The starting design is a nanobody (VHH) modelled against a NUDIX hydrolase from a Methanomicrobiales archaeon.

Target sequence: MIPGEVPMIPAARSRPVEYEARNILASGGYHASRFSGLCSPVNVVGFNTRDLLLVQVRRARKPPGSITEINARFRTDLDSLRKIGGPRYCRKELWLYNLQEGWRSFEVFPGGVMELPEPRTGGRWP

Starting nanobody: QVQLVESGGGLVQVGGSLRLSCVVSGSFDSNASYGWYRQAPGKRREMVADIFSSGTAYYAGSVKGRFTISRDNAKKTSYLQMNNVKPEDTGVYYCRLVGSRRYWGQGTQVTVSS

The predicted pose of the binder on its target:
Amino acid sequence: MIPGEVPMIPAARSRPVEYEARNILASGGYHASRFSGLCSPVNVVGFNTRDLLLVQVRRARKPPGSITEINARFRTDLDSLRKIGGPRYCRKELWLYNLQEGWRSFEVFPGGVMELPEPRTGGRWP
Amino acid sequence: QVQLVESGGGLVQVGGSLRLSCVVSGSFDSNASYGWYRQAPGKRREMVADIFSSGTAYYAGSVKGRFTISRDNAKKTSYLQMNNVKPEDTGVYYCRLVGSRRYWGQGTQVTVSS
């Protein structure tokens, strides 16, 4: 087992992926900004006329296997994100980057997470 | 509508080199990131390399030091330079674009022969 198979990557190594997550939201029409703070459960905030997104960004060395594993591995971080209050249009998301799958993103609910859909391969995507 | 067209695949001998290209047709967002992924028969698609809008690049361990991803925003193109190829590099290589939406190309076959 490689040291660092523990789910968390140190914050300094996750900073480039936080910037990229911010850029991805901006390309999607969000006014997006990165938070640079210790202890903050939110790394990127994005908003538009319909949504306020609170995004937790993590870099993992190994892909998560299941939704149950995600909830267990990131329990403390997810619970901190869940505790942030907001209006009904506030959505909480977890974006995971790993060197085998790239980006995966999830909507965060009080009782779990749900993976956000991604378009299929080109040419075969309706 | 955005489409990705990969090219540059083909047959290459072990130890050889090959350069793949991915051209974006349609609207282009310079904040988008490119990725190259590959799939061998009977295996799951795996990441090979990503290049972020910042120019920061990440590589799968199996290709690090041998492959180089790059991008040219003026040409709306990403390149994957494959050096010192091995038989295990054989597969279909897909370009992925992540921006306002996520797109995949149709793939280009790379076959490494002895």

Numbering is sequential along each chain, with no antibody scheme. None of these binders has been made or assayed, so every structure and outcome is computed.

The binder's CDR1 lies along a target helix bearing Glu20, Asn23, Ile24 and Ser27. CDR2 bridges that helix and the target's strand residue Tyr97, while CDR3 reaches from the helix to the target's Glu118. The framework meets target loops at Leu99, Gln100 and Arg120. Each trial mutates the incumbent, the best design so far.

## Trial 1: S54N

The binder's Ser54, in CDR2, only grazes the target's Glu20. Would swapping the incumbent for the S54N variant improve predicted binding?

Result: No, it is a setback. Asn54 finds no lasting partner, and a hydrogen bond to the target's Ser27 passes from the binder's Ser100 to its Asp29. These small changes do not clearly explain the loss.

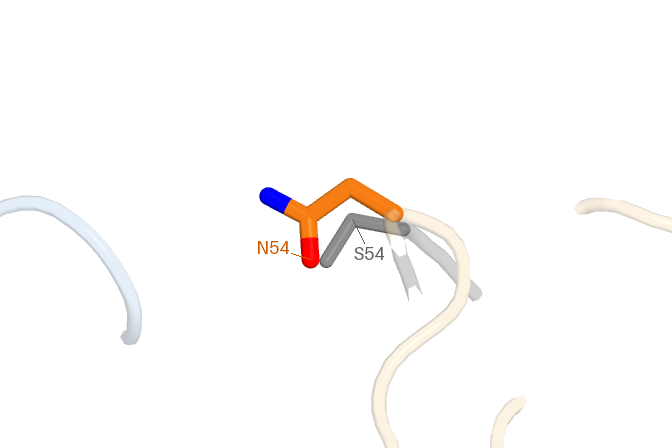
S54N is shown with no target residue near enough to draw; close-ups colour old side chains gray, new ones orange and target residues blue. These views use one predicted model apiece and draw its polar contacts as dashes; only those that persist from model to model count as bonds in the text.

## Trial 2: R96N

The binder's Arg96, in CDR3, forms a salt bridge with the target's Glu118. Is the R96N variant predicted to bind worse?

Result: No, about equally, and the incumbent stays. Asn96 holds no steady contact, so the bridge seems dispensable, perhaps because water competes well for these charges.

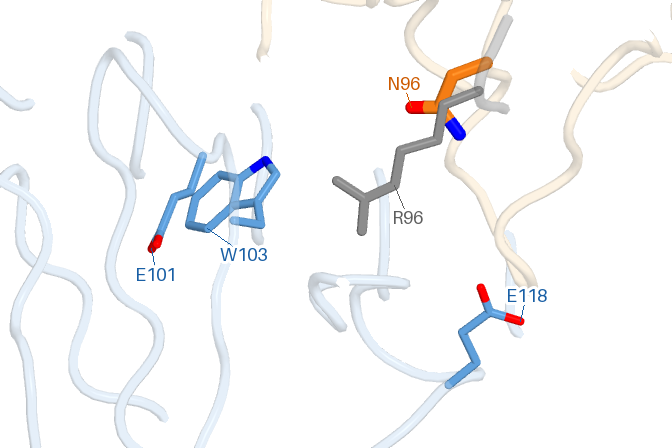
R96N is shown with the target's Glu101, Trp103 and Glu118.

## Trial 3: S54K

The binder's Ser54 again starts out brushing the target's Glu20. Might the S54K variant be expected to bind more poorly?

Result: No, binding should be similar, and Ser54 stays. Lys54 merely skims the target's Asn23, suggesting that this position offers little grip.

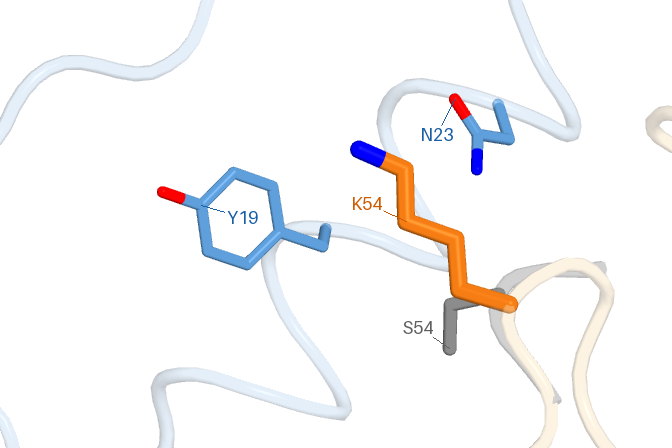
S54K is shown with the target's Tyr19 and Asn23.

## Trial 4: N31L, A32S and V98L

In the binder's CDR1, Asn31 lightly touches the target's Glu20, Asn23 and Ser27, and Ala32 grazes Glu20. In CDR3, Val98 rests on the target's Ile24. Do N31L, A32S and V98L together affect predicted binding?

Result: They seem to: binding improves, and this variant becomes the incumbent. The pose shifts, Leu31 settles against the target's Asn23, and Leu98 spans the target's Ile24 and Thr121. Ser32 has no steady partner. The leucines may bury more surface, but no single mutation can be credited.

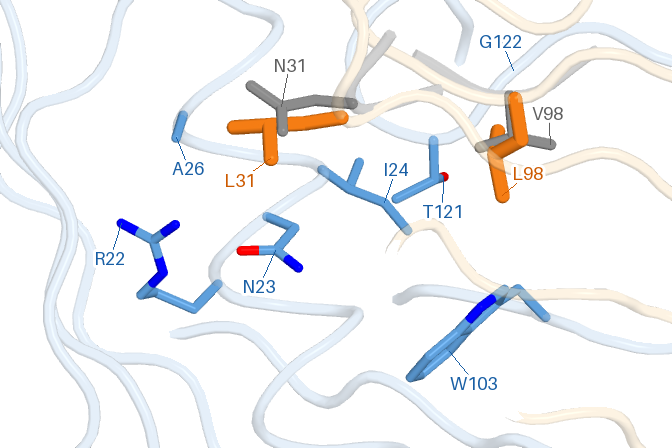
N31L and V98L are shown with target residues including Asn23, Ile24 and Thr121.

## Trial 5: D50S

The binder's Asp50, in CDR2, hydrogen-bonds to and lies against the target's Tyr97. If the binder carried D50S, would its predicted binding strengthen?

Result: No, it would weaken sharply, and Asp50 stays. The variant cannot be placed reliably on the target. Serine is probably too short to replace a carboxylate well suited to accepting a tyrosine's hydrogen bond.

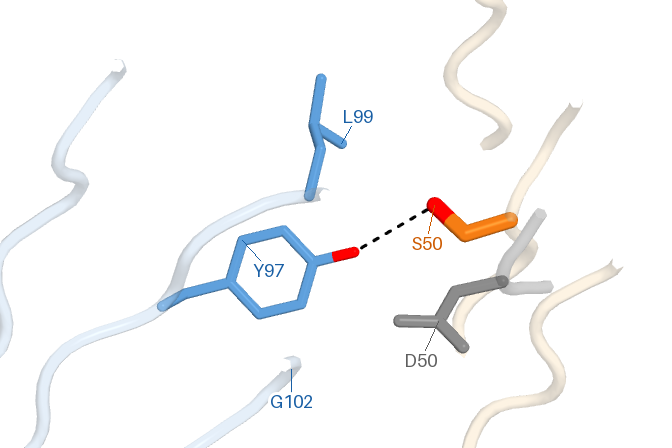
D50S is shown with the target's Tyr97, Leu99 and Gly102.

## Trial 6: S100Y

The binder's Ser100, in CDR3, hydrogen-bonds through its backbone to the target's Ser27. Would replacing the incumbent with the S100Y variant improve predicted binding?

Result: Yes, an improvement, and S100Y is carried forward. Tyr100 keeps the backbone bond and lies against the target's Gly28, Tyr30 and Arg120. Its ring likely covers surface at the helix's end that serine cannot reach.

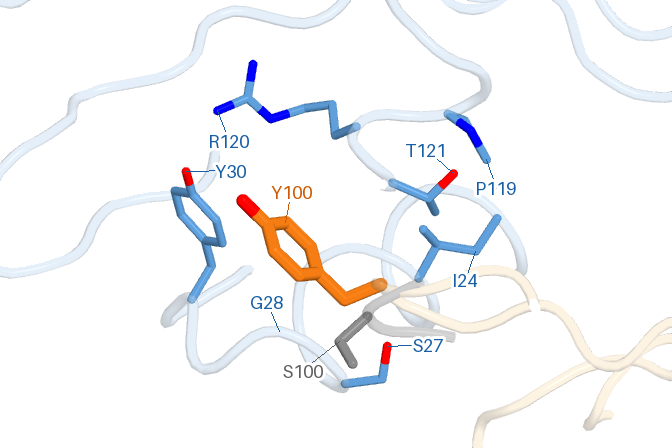
S100Y is shown with target residues including Ser27, Gly28, Tyr30 and Arg120.

## Trial 7: T56M

The binder's Thr56, in CDR2, sits against the target's Pro16. Is the T56M variant expected to bind worse?

Result: No, about equally, so Thr56 stays. Met56 meets the same proline, and its extra length apparently adds nothing useful.

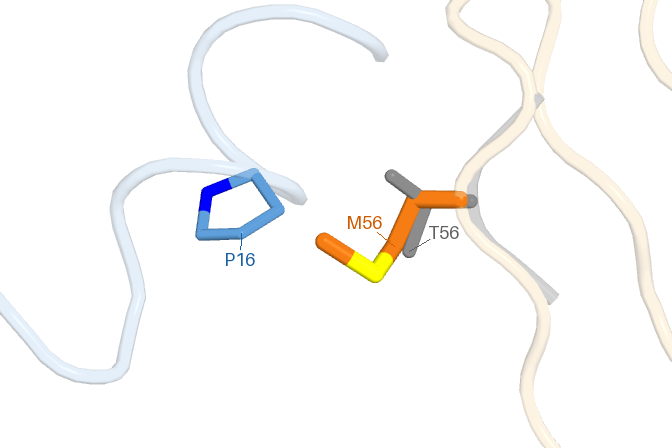
T56M is shown with the target's Pro16.

## Trial 8: F52D

The binder's Phe52, in CDR2, nestles among the target's Pro16, Val17, Glu20 and Tyr97. Might the F52D variant be expected to bind more poorly?

Result: Yes, far poorer binding is expected, and Phe52 stays. No dependable binding position emerges. Losing the ring probably empties a largely nonpolar patch, and a negative charge near the target's Glu20 may add to the cost.

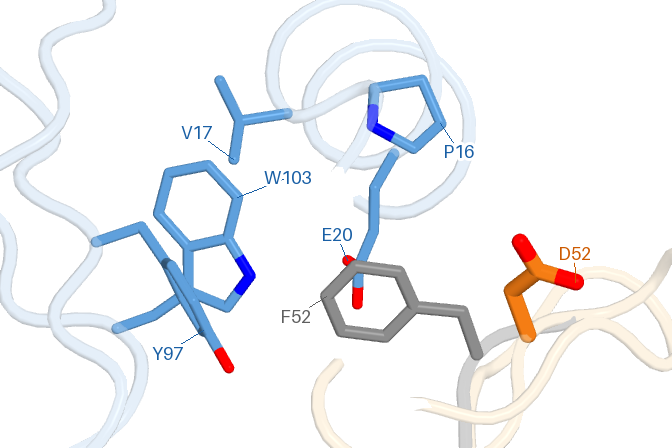
F52D is shown with the target's Pro16, Val17, Glu20, Tyr97 and Trp103.

## Trial 9: Y58R

The binder's Tyr58, in CDR2, leans on the target's Arg59, Tyr97 and Leu99. Does Y58R affect predicted binding?

Result: It seems to: binding weakens greatly, and Tyr58 stays. The modelled placement becomes uncertain. Arginine likely fits this surface less well than a flat ring, and may be repelled by the target's Arg59.

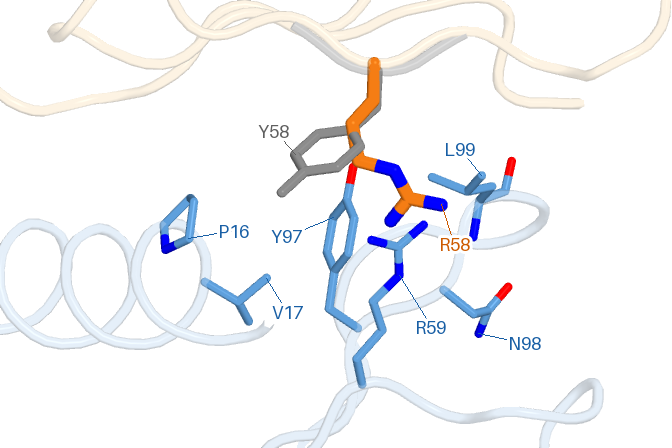
Y58R, laid onto the earlier design's pose, is shown with target residues including Arg59, Tyr97 and Leu99.

## Trial 10: F52G

The binder's Phe52 still contacts the target's Pro16, Val17, Glu20 and Tyr97. With F52G, would predicted binding get stronger?

Result: No, it would become much weaker, and the mutation is dropped. Again there is no trustworthy pose. Glycine adds no charge, so losing the ring may be damaging enough by itself.

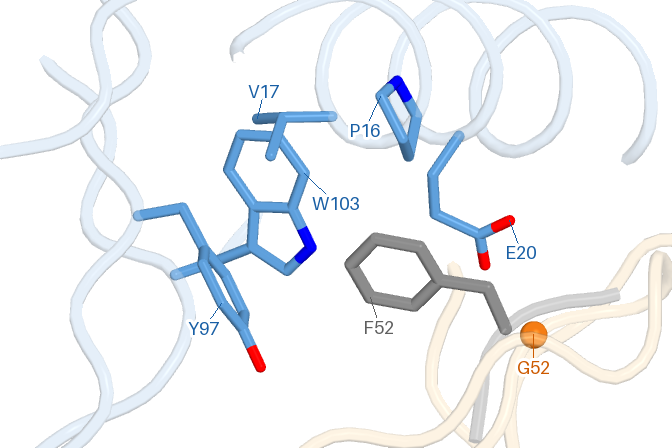
F52G, laid onto the earlier design's pose, is shown with target residues including Val17, Glu20 and Tyr97.

## Trial 11: S33G, G99L and Y100N

The binder's Ser33, in CDR1, now just brushes the target's Glu20, while Gly99, in CDR3, skims the target's Ile24, Ser27 and Thr121. The binder's Tyr100 bonds to the target's Ser27 and covers Gly28, Tyr30 and Arg120. Would adopting S33G, G99L and Y100N improve predicted binding?

Result: No, a setback, and none is kept. In a shifted pose, Gly33 still grazes the target's Glu20, Leu99 meets the target's Ile24, Trp103 and Pro119, and Asn100 bonds to the target's Glu118. Losing the tyrosine's contacts may outweigh these gains, though the mutations cannot be separated.

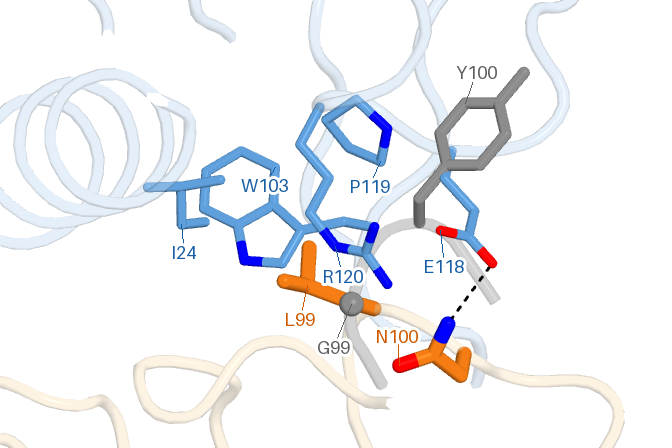
Y100N and G99L, with the old binder laid onto the new pose, are shown near the target's Ile24, Trp103, Glu118, Pro119 and Arg120.

## Trial 12: D29S

The binder's Asp29, in CDR1, rests against the target's Ser27. Is the D29S variant predicted to bind worse?

Result: No, better, and it becomes the incumbent. Ser29 keeps the same contact. Elsewhere, the binder's Tyr58 reaches the target's Val17, while its Ser53 loses hydrogen bonding to the target's Glu20. Shedding an unpaired charge may help, but the contacts give no clear explanation.

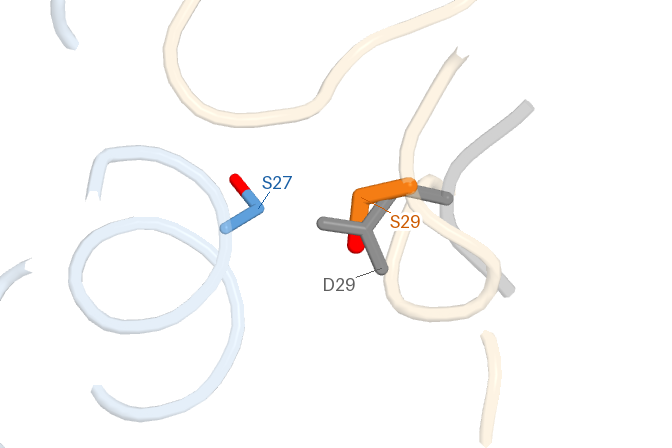
D29S is shown with the target's Ser27.

## Trial 13: F52K, S53R and G99W

The binder's Phe52 covers the target's Val17, Glu20 and Tyr97, and its CDR2 neighbour Ser53 hydrogen-bonds to the target's Asn23. The binder's Gly99 lightly touches the target's Ile24, Ser27 and Arg120. Might a variant with F52K, S53R and G99W be expected to bind more poorly?

Result: Yes, much more poorly, and the incumbent stays. No convincing complex forms in the model. Losing Phe52 could suffice, so the other mutations cannot be judged.

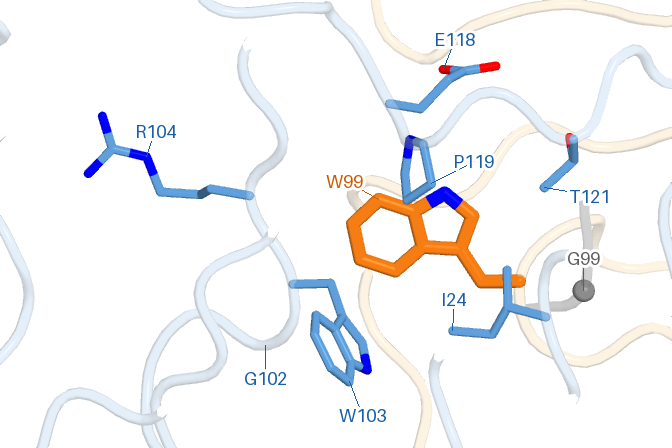
G99W is shown with target residues including Ile24, Trp103 and Pro119.

## Trial 14: Y59A

The binder's Tyr59, in CDR2, makes only glancing contact with the target's Leu99. Does Y59A affect predicted binding?

Result: It doesn't appear to, and Tyr59 stays. Ala59 brushes the same leucine, so this ring seems to contribute little.

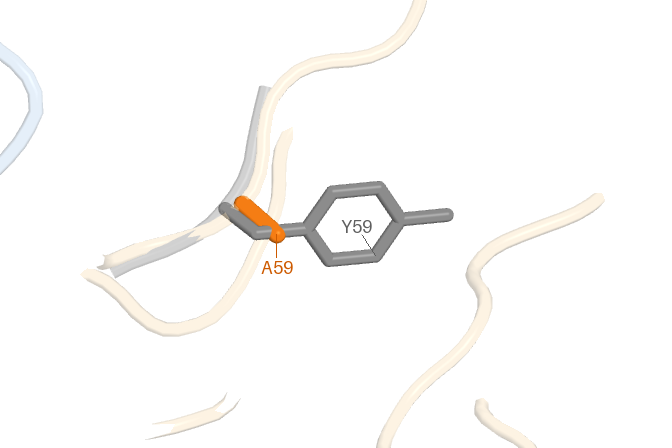
Y59A is shown with no target residue near enough to draw.

## Trial 15: S33D, F52A and Y100S

The binder's Ser33 hydrogen-bonds to the target's Glu20, and Phe52 covers the target's Val17, Glu20 and Tyr97. The binder's Tyr100 bonds to the target's Ser27, Tyr30 and Arg120, and also meets Gly28 and Pro119. If the binder carried S33D, F52A and Y100S, would predicted binding strengthen?

Result: No, it would fall steeply, and all are discarded. The variant has no reliable placement. Removing both rings and putting an acid near the target's Glu20 could each contribute.

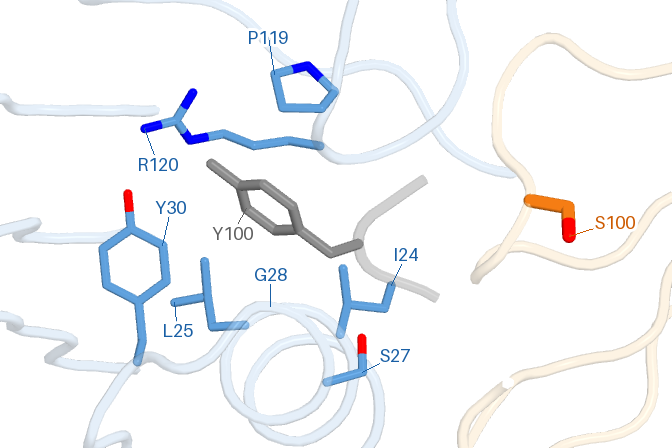
Y100S, laid onto the earlier design's pose, is shown with target residues including Ser27, Gly28, Tyr30 and Arg120.

## Trial 16: R101G

The binder's Arg101, in CDR3, shares a backbone-to-backbone hydrogen bond with the target's Pro119. Would swapping the incumbent for the R101G variant improve predicted binding?

Result: No, a setback, so Arg101 stays. Gly101 only skims the target's Thr121, and the binder's Leu31 leaves the target's Ala26. Glycine could in principle make the same backbone bond, so its flexibility may be loosening the loop.

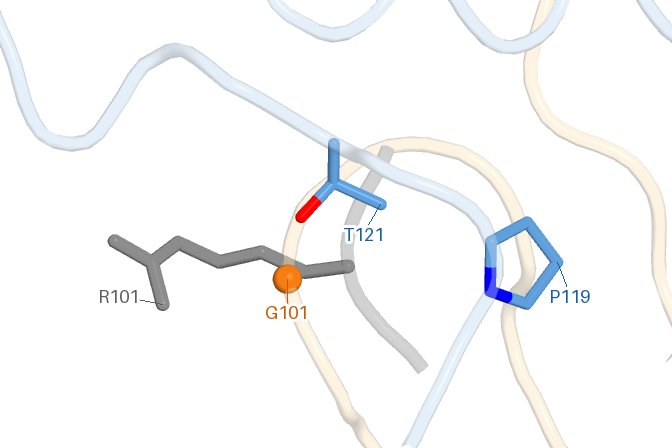
R101G is shown with the target's Pro119 and Thr121.

## Trial 17: Y34V

The binder's Tyr34, in CDR1, has no lasting contact with the target. Is the Y34V variant expected to bind worse?

Result: No, better, and Y34V is carried forward. Val34 has no target partner either, but the framework's Gln3 and Leu4 now engage the target's Thr121, and its Tyr37 meets the target's Gly102. The binder's Met47 and Tyr58 give up some packing. The effect looks indirect, perhaps a change in how the binder seats itself.

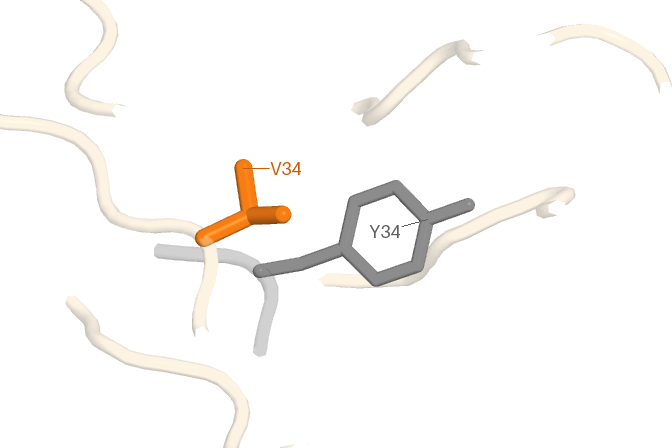
Y34V is shown with no target residue near enough to draw.

## Trial 18: F52T

The binder's Phe52 now touches the target's Val17, Glu20, Tyr97 and Trp103. Might the F52T variant be expected to bind more poorly?

Result: Yes, far poorer binding is expected, and Phe52 stays. Thr52 reaches only the target's Glu20, and the pose shifts. The binder's Asp50 and Tyr58 pick up the target's Arg15, while Gln3 and Leu4 release the target's Thr121. Threonine appears too small to bridge helix and strand.

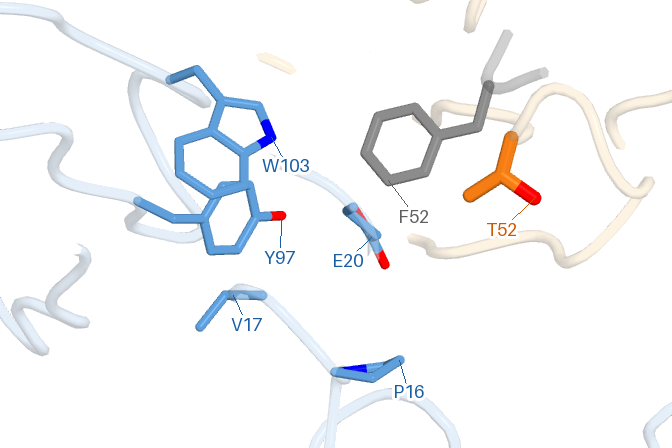
F52T is shown with the target's Pro16, Val17, Glu20, Tyr97 and Trp103.

## What the target favours

The best design carries D29S, N31L, A32S, Y34V, V98L and S100Y. It is predicted to bind far better than the start, with a confidently modelled interface.

Final nanobody: QVQLVESGGGLVQVGGSLRLSCVVSGSFSSLSSVGWYRQAPGKRREMVADIFSSGTAYYAGSVKGRFTISRDNAKKTSYLQMNNVKPEDTGVYYCRLLGYRRYWGQGTQVTVSS

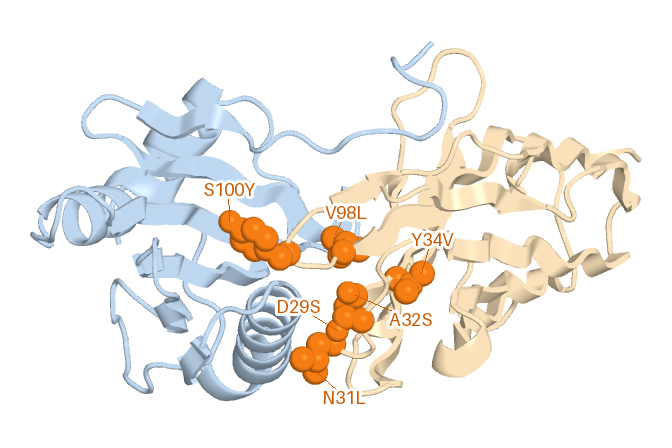
The final complex has the target in pale blue, the binder in pale orange and side chains that differ from the start as orange spheres.

The predictions favour a CDR2 built around the target's Tyr97. That means a hydrogen-bonding carboxylate at binder position 50, an aromatic ring at 52 reaching the target's Val17 and Glu20, and another at 58 extending to the target's Leu99. In CDR3, they favour tyrosine at 100, covering the target's Gly28 and Tyr30.

Along the target helix, the best model uses small polar binder residues: Ser29 against the target's Ser27, and Ser33 and Ser53 bonding to its Glu20. Leucines at binder positions 31 and 98 are supported only as part of a group. Valine is preferred to tyrosine at 34, probably indirectly. The framework's Trp104 engages the target's loop from Glu118 to Trp125, though no trial tests it.

Binder positions 56, 59 and 96 tolerate the replacements tried. The predictions argue against small or charged residues at 52, serine at 50, arginine at 58, asparagine at 54 and glycine at 101.